The site on this target, a response regulatory domain-containing protein from Desulfovibrio, posed a problem of mixed chemistry. Its helices, strands and loops set acidic side chains beside an arginine, a histidine, several serines and amides, and a few hydrophobic groups. A nanobody had to cover the nonpolar patches while leaving the polar groups with partners or access to water. All structures and outcomes here were model predictions, untested by experiment.

Target sequence: MLLIANKATQSPDDQNQNPEAPMQKHILLVDSDAESLNRMSQVLRQSNYQVSVASSCDESLHLVNNCKPDCIIFDVELQGTSGTILYSRLRRNSQTRDIPAIVCTNVGPRPVCFGTGVPVLSKNCPGDVLLGAVSAAVAC

Starting nanobody: EVQLVESGGGVVQPGGSLRLSCVASRITVKNYGQAWYRQTPGNQRDWLATIIDNGKTVYADSVKGRFTVSRDNAKNTVYLQMNSLRPEDTALYYCRDKQYAYWGQGTLVTVSS

Predicted complex (target, then binder):
């Protein structure tokens, strides 16, 4: 297990700006549900991650190709398409295939097209569970 | 509360241009990404363009080369420059904060001869 285990909780930041740290990890959140995006964004930002959001496969692919996030977290159920299509396109492109991926969804049984090493979380999982998965993903 | 207010919509002939503005409060546009979407009646909102916190821009294929997203940090404002407008660009246009996922109220663009 290659977690940066128990990354110290960063001090709460009441400021509306992130510190300008050159080594801040960038997380792309992909979900069509605004409530889920808002909750996960807050959890990740409070732990000093840079967070970008997208709500479609098309937007996500363009962002990944231009921003190269350190981790992508996506829902299986996306507007107008499926997260399985997004995942497949990321893995077929040599420029994006190595970006760590986490599935965060409340849709039923896990689709078989995800690799066994891809974590699958509930959208309602506790924030520390989300942070643990992200920390492990970006440590590699 | 984060607020995003779109403006600059109107009626324009095909081939014309408009510039939309999205003024943000309670967030700093330099530090957060923003995106533009549009919606026609009976349809979901379609993504058009995103500017992220480092200033990189990405566009949907349907508007690439015609639309340009930019921002003015001094005015805390994100813009959408729309050129070579077509009747199918008629829609309600929204901006959205990409870090907190808030929406604006929308501004109407009508492209008609």
């Amino acid at each position: 297990m290659l977690l940066i285990a128990n990354k110290a909780t960063q001090s709460p930041d009441d400021q509306n700006q992130n510190p300008e740290a050159p080594m801040q990890k960038h997380i792309l959140l992909v979900d069509s549900d605004a409530e889920s995006l808002n909750r996960m964004s807050q959890v990740l930002r409070q732990s000093n991650y840079q967070v970008s959001v997208a709500s479609s496969c098309d937007e996500s692919l363009h962002l990944v190709n231009n921003c190269k996030p350190d981790c992508i977290i996506f829902d299986v159920e996306l507007q107008g398409t499926s997260g399985t299509i997004l995942y497949s396109r990321l893995r077929r492109n040599s420029q994006t295939r190595d970006i760590p991926a986490i599935v965060c969804t409340n849709v039923g049984p896990r689709p078989v097209c995800f690799g066994t090493g891809v974590p699958v979380l509930s959208k309602n999982c506790p924030g520390d569970v989300l942070l643990g998965a992200v920390s492990a993903a970006v440590a590699c | 509360e984060v607020q995003l207010v779109e403006s600059g919509g109107g009626v324009v002939q095909p081939g014309g241009s408009l510039r939309l503005s999205c003024v943000a409060s309670r967030i700093t546009v330099k530090n957060y990404g923003q995106a533009w979407y549009r919606q026609t009646p009976g349809n979901q909102r379609d993504w058009l363009a995103t500017i992220i916190d480092n200033g990189k821009t990405v566009y949907a294929d349907s508007v690439k080369g015609r639309f340009t997203v930019s921002r003015d940090n001094a005015k805390n404002t994100v813009y959408l420059q729309m050129n070579s407008l077509r009747p199918e660009d008629t829609a309600l246009y929204y901006c959205r904060d990409k870090q907190y996922a808030y929406w604006g109220q929308g501004t109407l663009v009508t492209v008609s001869s």

Numbering ran sequentially along each chain, without an antibody scheme. Each variant carried one swap in the binder and was compared with the incumbent, the best design up to that point.

In the calculations, D53->W appeared to compromise binding severely. The binder's D53, in CDR2, had hydrogen-bonded to target Q50, whereas the tryptophan variant could not be placed reliably on the target. Exchanging a small hydrogen-bond acceptor for a bulky indole probably suited this polar spot poorly.

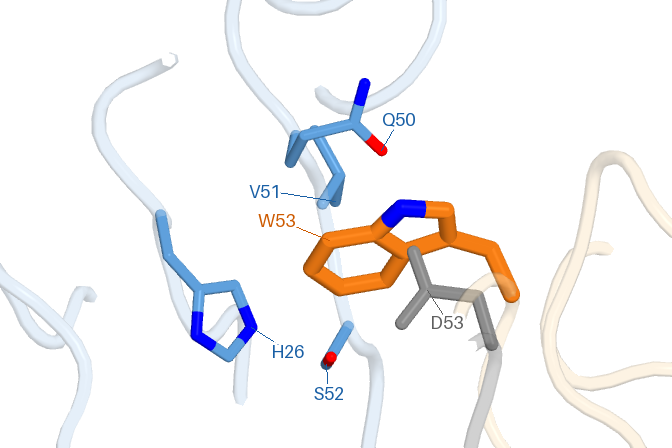
D53->W near target Q50, V51 and S52, with the old side chain gray, the new one orange and target residues blue. These views use one predicted model apiece and draw its polar contacts as dashes; the description keeps to bonds found in a majority of the models.

The K98->Y variant's affinity was estimated to be far below the incumbent's. In CDR3, K98 had rested against target V53, hydrogen-bonded to its backbone and formed a salt bridge with target E59. Tyrosine gave no dependable arrangement of the complex, perhaps because a rigid ring could not follow the path of a flexible lysine.

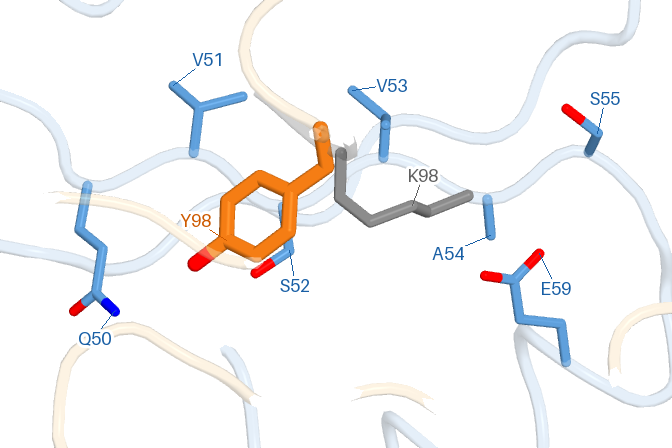
K98->Y near target S52, V53 and E59.

K98->F was predicted to weaken binding drastically. The lysine's contacts with target V53 and E59 again gave way to an uncertain binding mode. Since phenylalanine lacks tyrosine's hydroxyl, the shared ring looked like the likelier obstacle.

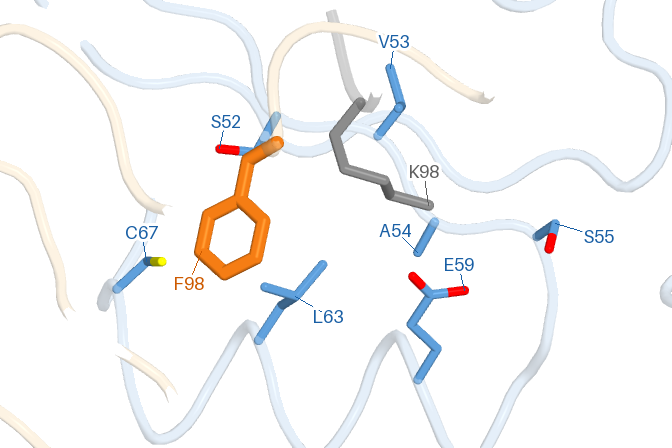
K98->F near target V53, E59 and L63.

The modelled outcome of V58->Y for target engagement was a loss. V58 in CDR2 had leaned on the target's helical H62, L63 and N66. Tyrosine kept H62 and N66 and added a hydrogen bond to N66, but left L63. The binder shifted, gaining some contacts while losing hydrogen bonds from its W47 and T50 to target E59 and from its D53 to target Q50. The new bonds apparently did not compensate for a poorer fit.

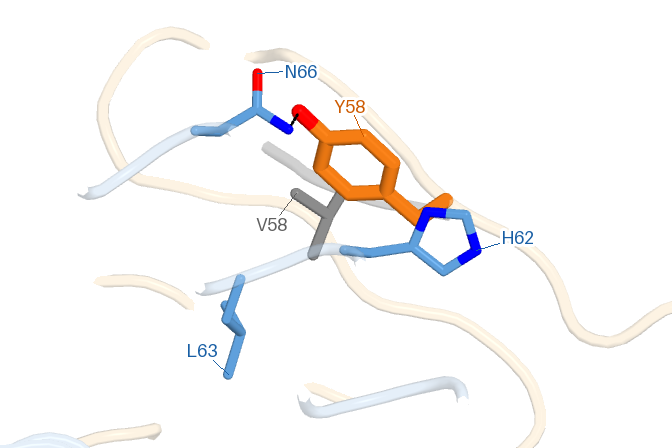
V58->Y beside target H62, L63 and N66.

As modelled, A35->M appeared to damage binding badly. A35 in CDR1 had only grazed target E59, and the methionine variant found no convincing placement. A long nonpolar chain may have crowded the space beside that carboxylate.

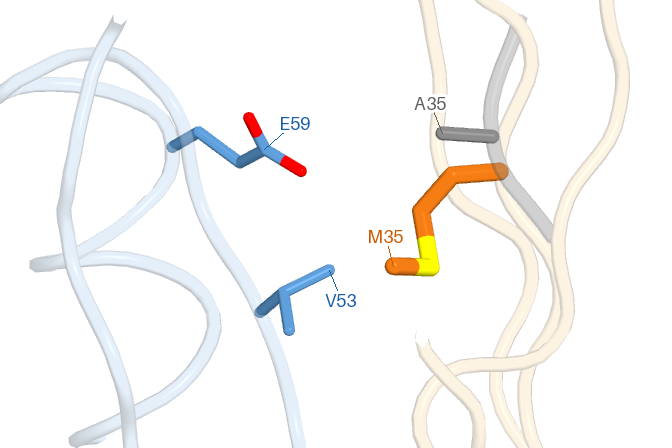
A35->M near target V53 and E59.

The I52->Y variant's estimated affinity was lower than the incumbent's. I52 in CDR2 had made a nonpolar contact with target C67. With tyrosine the complex was poorly defined, suggesting that the ring was too large here.

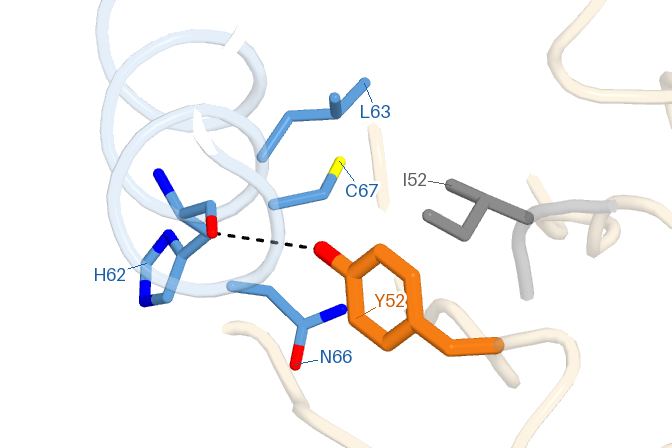
I52->Y near target L63, N66 and C67.

A101->V weakened predicted binding. The alanine in CDR3 had sat against target L37. Valine might have extended that hydrophobic contact, but no trustworthy geometry emerged, possibly because its branched side chain needed more room.

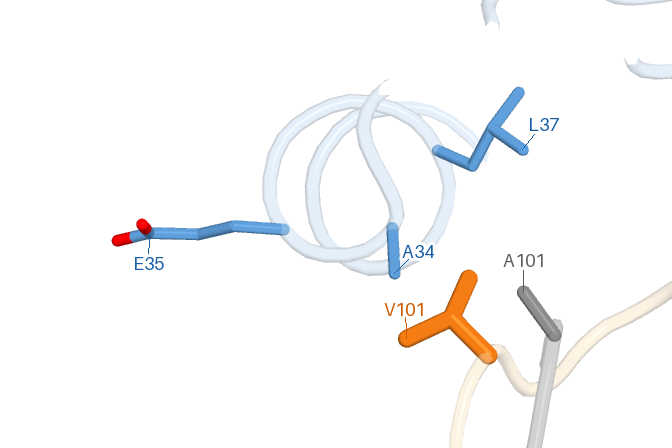
A101->V laid onto the earlier design's pose, near target A34, E35 and L37.

For Q99->Y, the computed outcome was a large loss of engagement. Q99 in CDR3 had lain against target R45 and hydrogen-bonded through its backbone to target S41. Although tyrosine can stack on arginine, this variant's position on the target was unresolved, leaving the cause unclear.

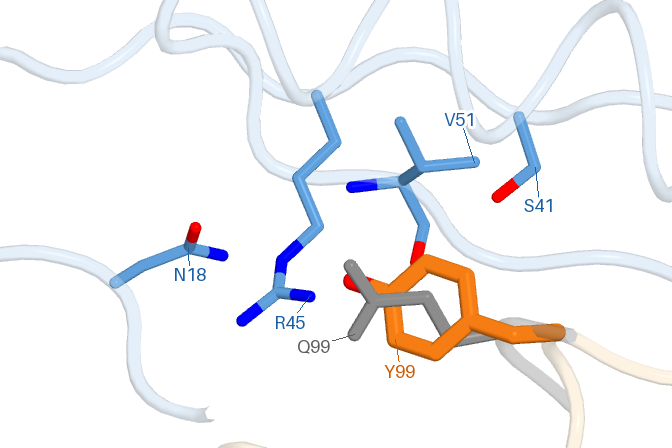
Q99->Y laid onto the earlier design's pose, near target S41, R45 and V51.

By the calculations, V58->I appeared to boost binding, and it became the incumbent. Isoleucine touched the same target residues as valine, H62, L63 and N66, and its extra carbon plausibly filled the space better while keeping the L63 contact that tyrosine had lost. The binder moved: its Y37 settled against target E59, and the backbone of its own R45 bonded to target Q79. Hydrogen bonds from binder W47 and T50 to target E59 disappeared, as with tyrosine, so their loss alone did not explain that earlier result. Binder K56 also lost its bond to the backbone of target N66.

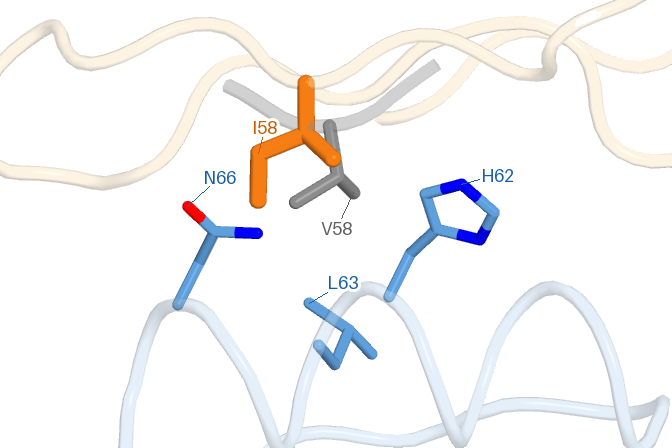
V58->I beside target H62, L63 and N66.

The T57->I variant's affinity was estimated to be close to the incumbent's, and the swap was dropped. Neither side chain at this CDR2 position held a lasting contact with the target. A shift let binder Y100 hydrogen-bond to target R45, without evident benefit.

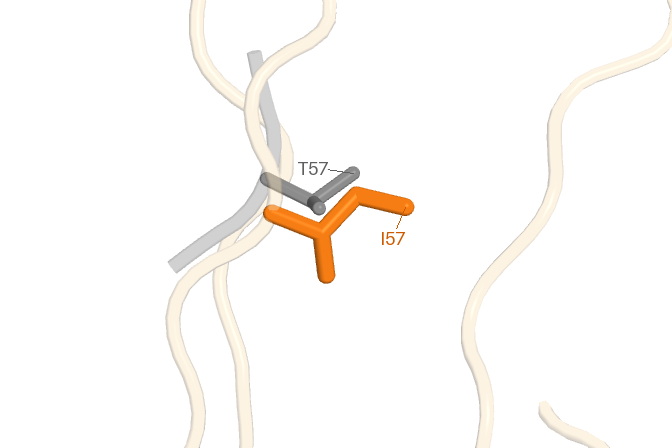
T57->I, with no target residue close enough to be drawn.

I52->L improved predicted binding and was carried forward with I58. Leucine met target C67 just as isoleucine had, and the binder's position adjusted. The contacts did not explain the gain, though moving the branch point away from the backbone may have eased the fit.

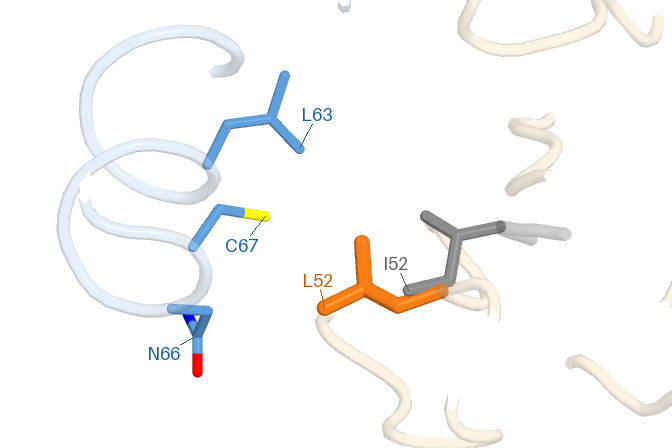
I52->L near target L63, N66 and C67.

The modelled outcome of K98->N was improved engagement, making this the new incumbent. By then the lysine lay against target S52 and shared a backbone hydrogen bond with target V53, without its original salt bridge. Asparagine rested on V53, and its backbone bonded to target R45. As the binder shifted, its Y32 met target R45 and its Y37 gained contact and a backbone bond with target S55. Binder L52 drew away from target C67, Q99 lost its bond to target S41, and Y100 no longer lay against target R45. A compact polar residue apparently allowed a seating that the aromatic rings, tried in the starting design, had not.

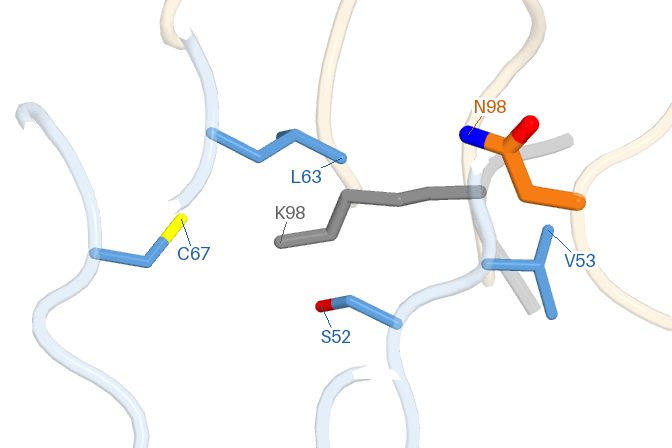
K98->N near target S52, V53 and L63.

Y59->F appeared neutral for binding in the model and was not kept. Both rings at this CDR2 position only brushed target H62, so the hydroxyl seemed dispensable. Elsewhere, binder Y100 met target Q42 while N98 lost contact with target V53.

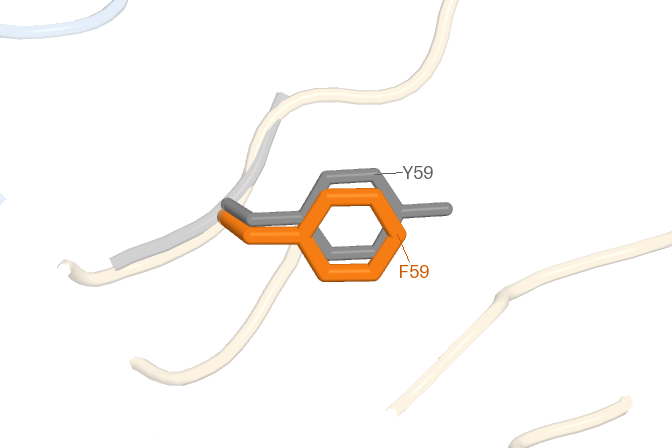
Y59->F, with no target residue near enough to appear.

The A35->V variant's affinity was estimated to fall below the incumbent's. Valine, like alanine, made only glancing contact with target E59. Contacts with target C67, V53 and S41 returned, but binder T50 lost its hydrogen bond to target E59, which it had regained along the way. Binder Y32 also left target R45, and I58 left target L63. Together with the methionine result, this suggested little tolerance for bulk at position 35.

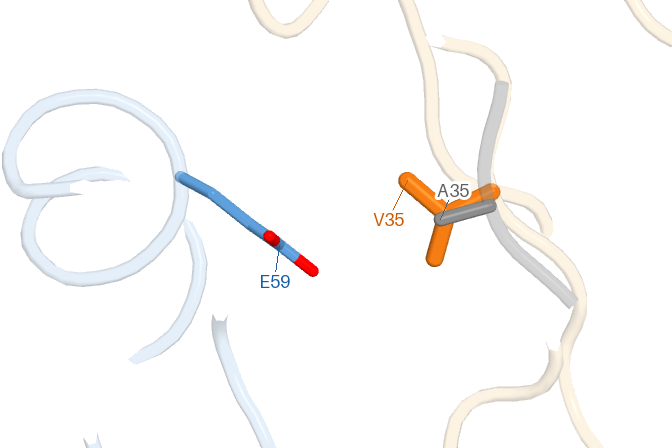
A35->V beside target E59.

K56->R had no clear effect on predicted binding, so lysine stayed. This CDR2 residue had both touched and hydrogen-bonded to target N66, which arginine merely skimmed. The bond therefore seemed to contribute little.

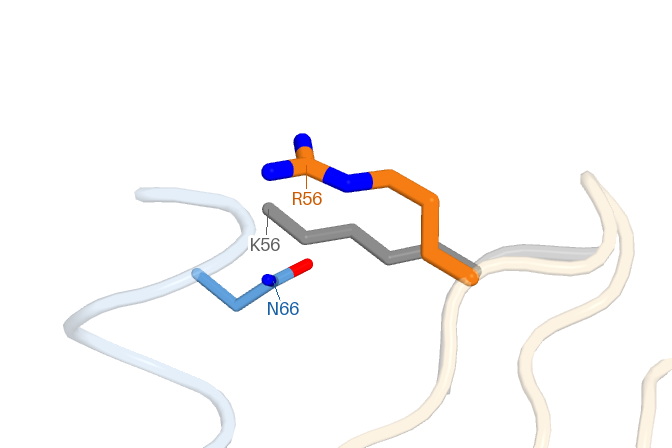
K56->R beside target N66.

The computed outcome of R96->F was a loss of engagement. R96 in CDR3 had hydrogen-bonded to target S55 and formed a salt bridge with target E59. Phenylalanine instead lay across target V53, A54 and S55. Binder N98 picked up hydrogen bonds to target V53 and E59, but Y32 left target R45, Y37 lost its bond to target S56, and I58 left target N66. The added nonpolar contact probably could not replace a charged partner for the glutamate.

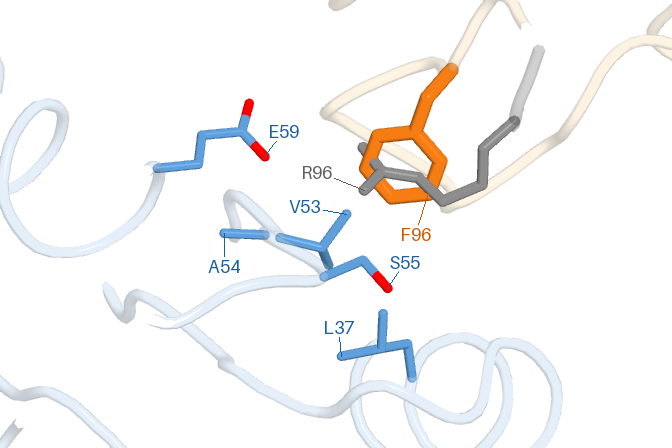
R96->F near target V53, A54, S55 and E59.

In the calculations, L52->N appeared to leave binding about the same, and leucine was retained. By this stage leucine only grazed target L63 and C67. Asparagine similarly brushed target L63 and N66, while binder K56 lost its hydrogen bond to N66. Position 52 now seemed peripheral enough to accept a polar residue of similar shape.

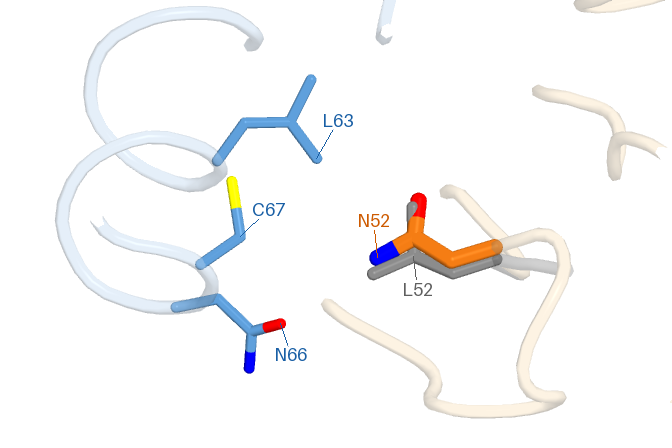
L52->N near target L63, N66 and C67.

The best design overall combined V58->I, I52->L and K98->N. It was predicted to bind far better than the starting nanobody, with a confidently modelled interface.

Final nanobody: EVQLVESGGGVVQPGGSLRLSCVASRITVKNYGQAWYRQTPGNQRDWLATILDNGKTIYADSVKGRFTVSRDNAKNTVYLQMNSLRPEDTALYYCRDNQYAYWGQGTLVTVSS

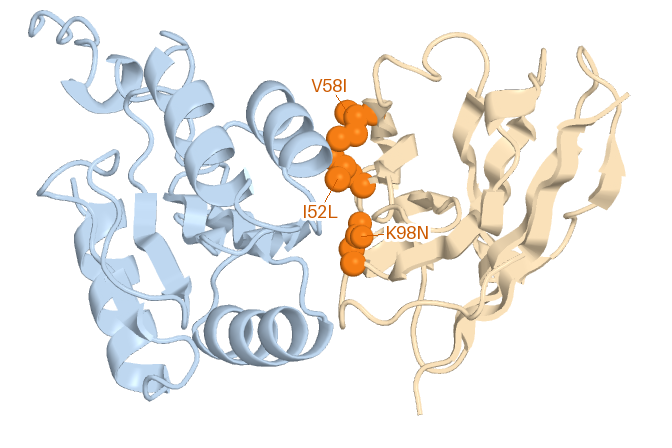
The final complex, with the target pale blue, the binder pale orange and the side chains that differ from the start as orange spheres.

The predictions favored a binder that surrounded target E59 with polar partners: a positive charge at R96 and hydrogen bonds from Y37 and T50, with the W47 ring alongside. Binder Y37 and R96 also engaged the target's loop at S55. The helix bearing target H62, L63 and N66 was best served by a medium aliphatic side chain, isoleucine, at binder position 58. Position 98 favored compact, polar asparagine beside target V53. Target R45 was held by binder Y32 and the backbones of N98 and Q99, although Y32, like Y37, W47 and T50, was never varied.

Alanine was preferred at binder positions 35 and 101, and leucine or the similarly sized asparagine at 52, while 56, 57 and 59 tolerated the swaps tried. The predictions argued against extra bulk at 35 and 101, and against aromatic rings at 52, 53, 58, 96, 98 and 99.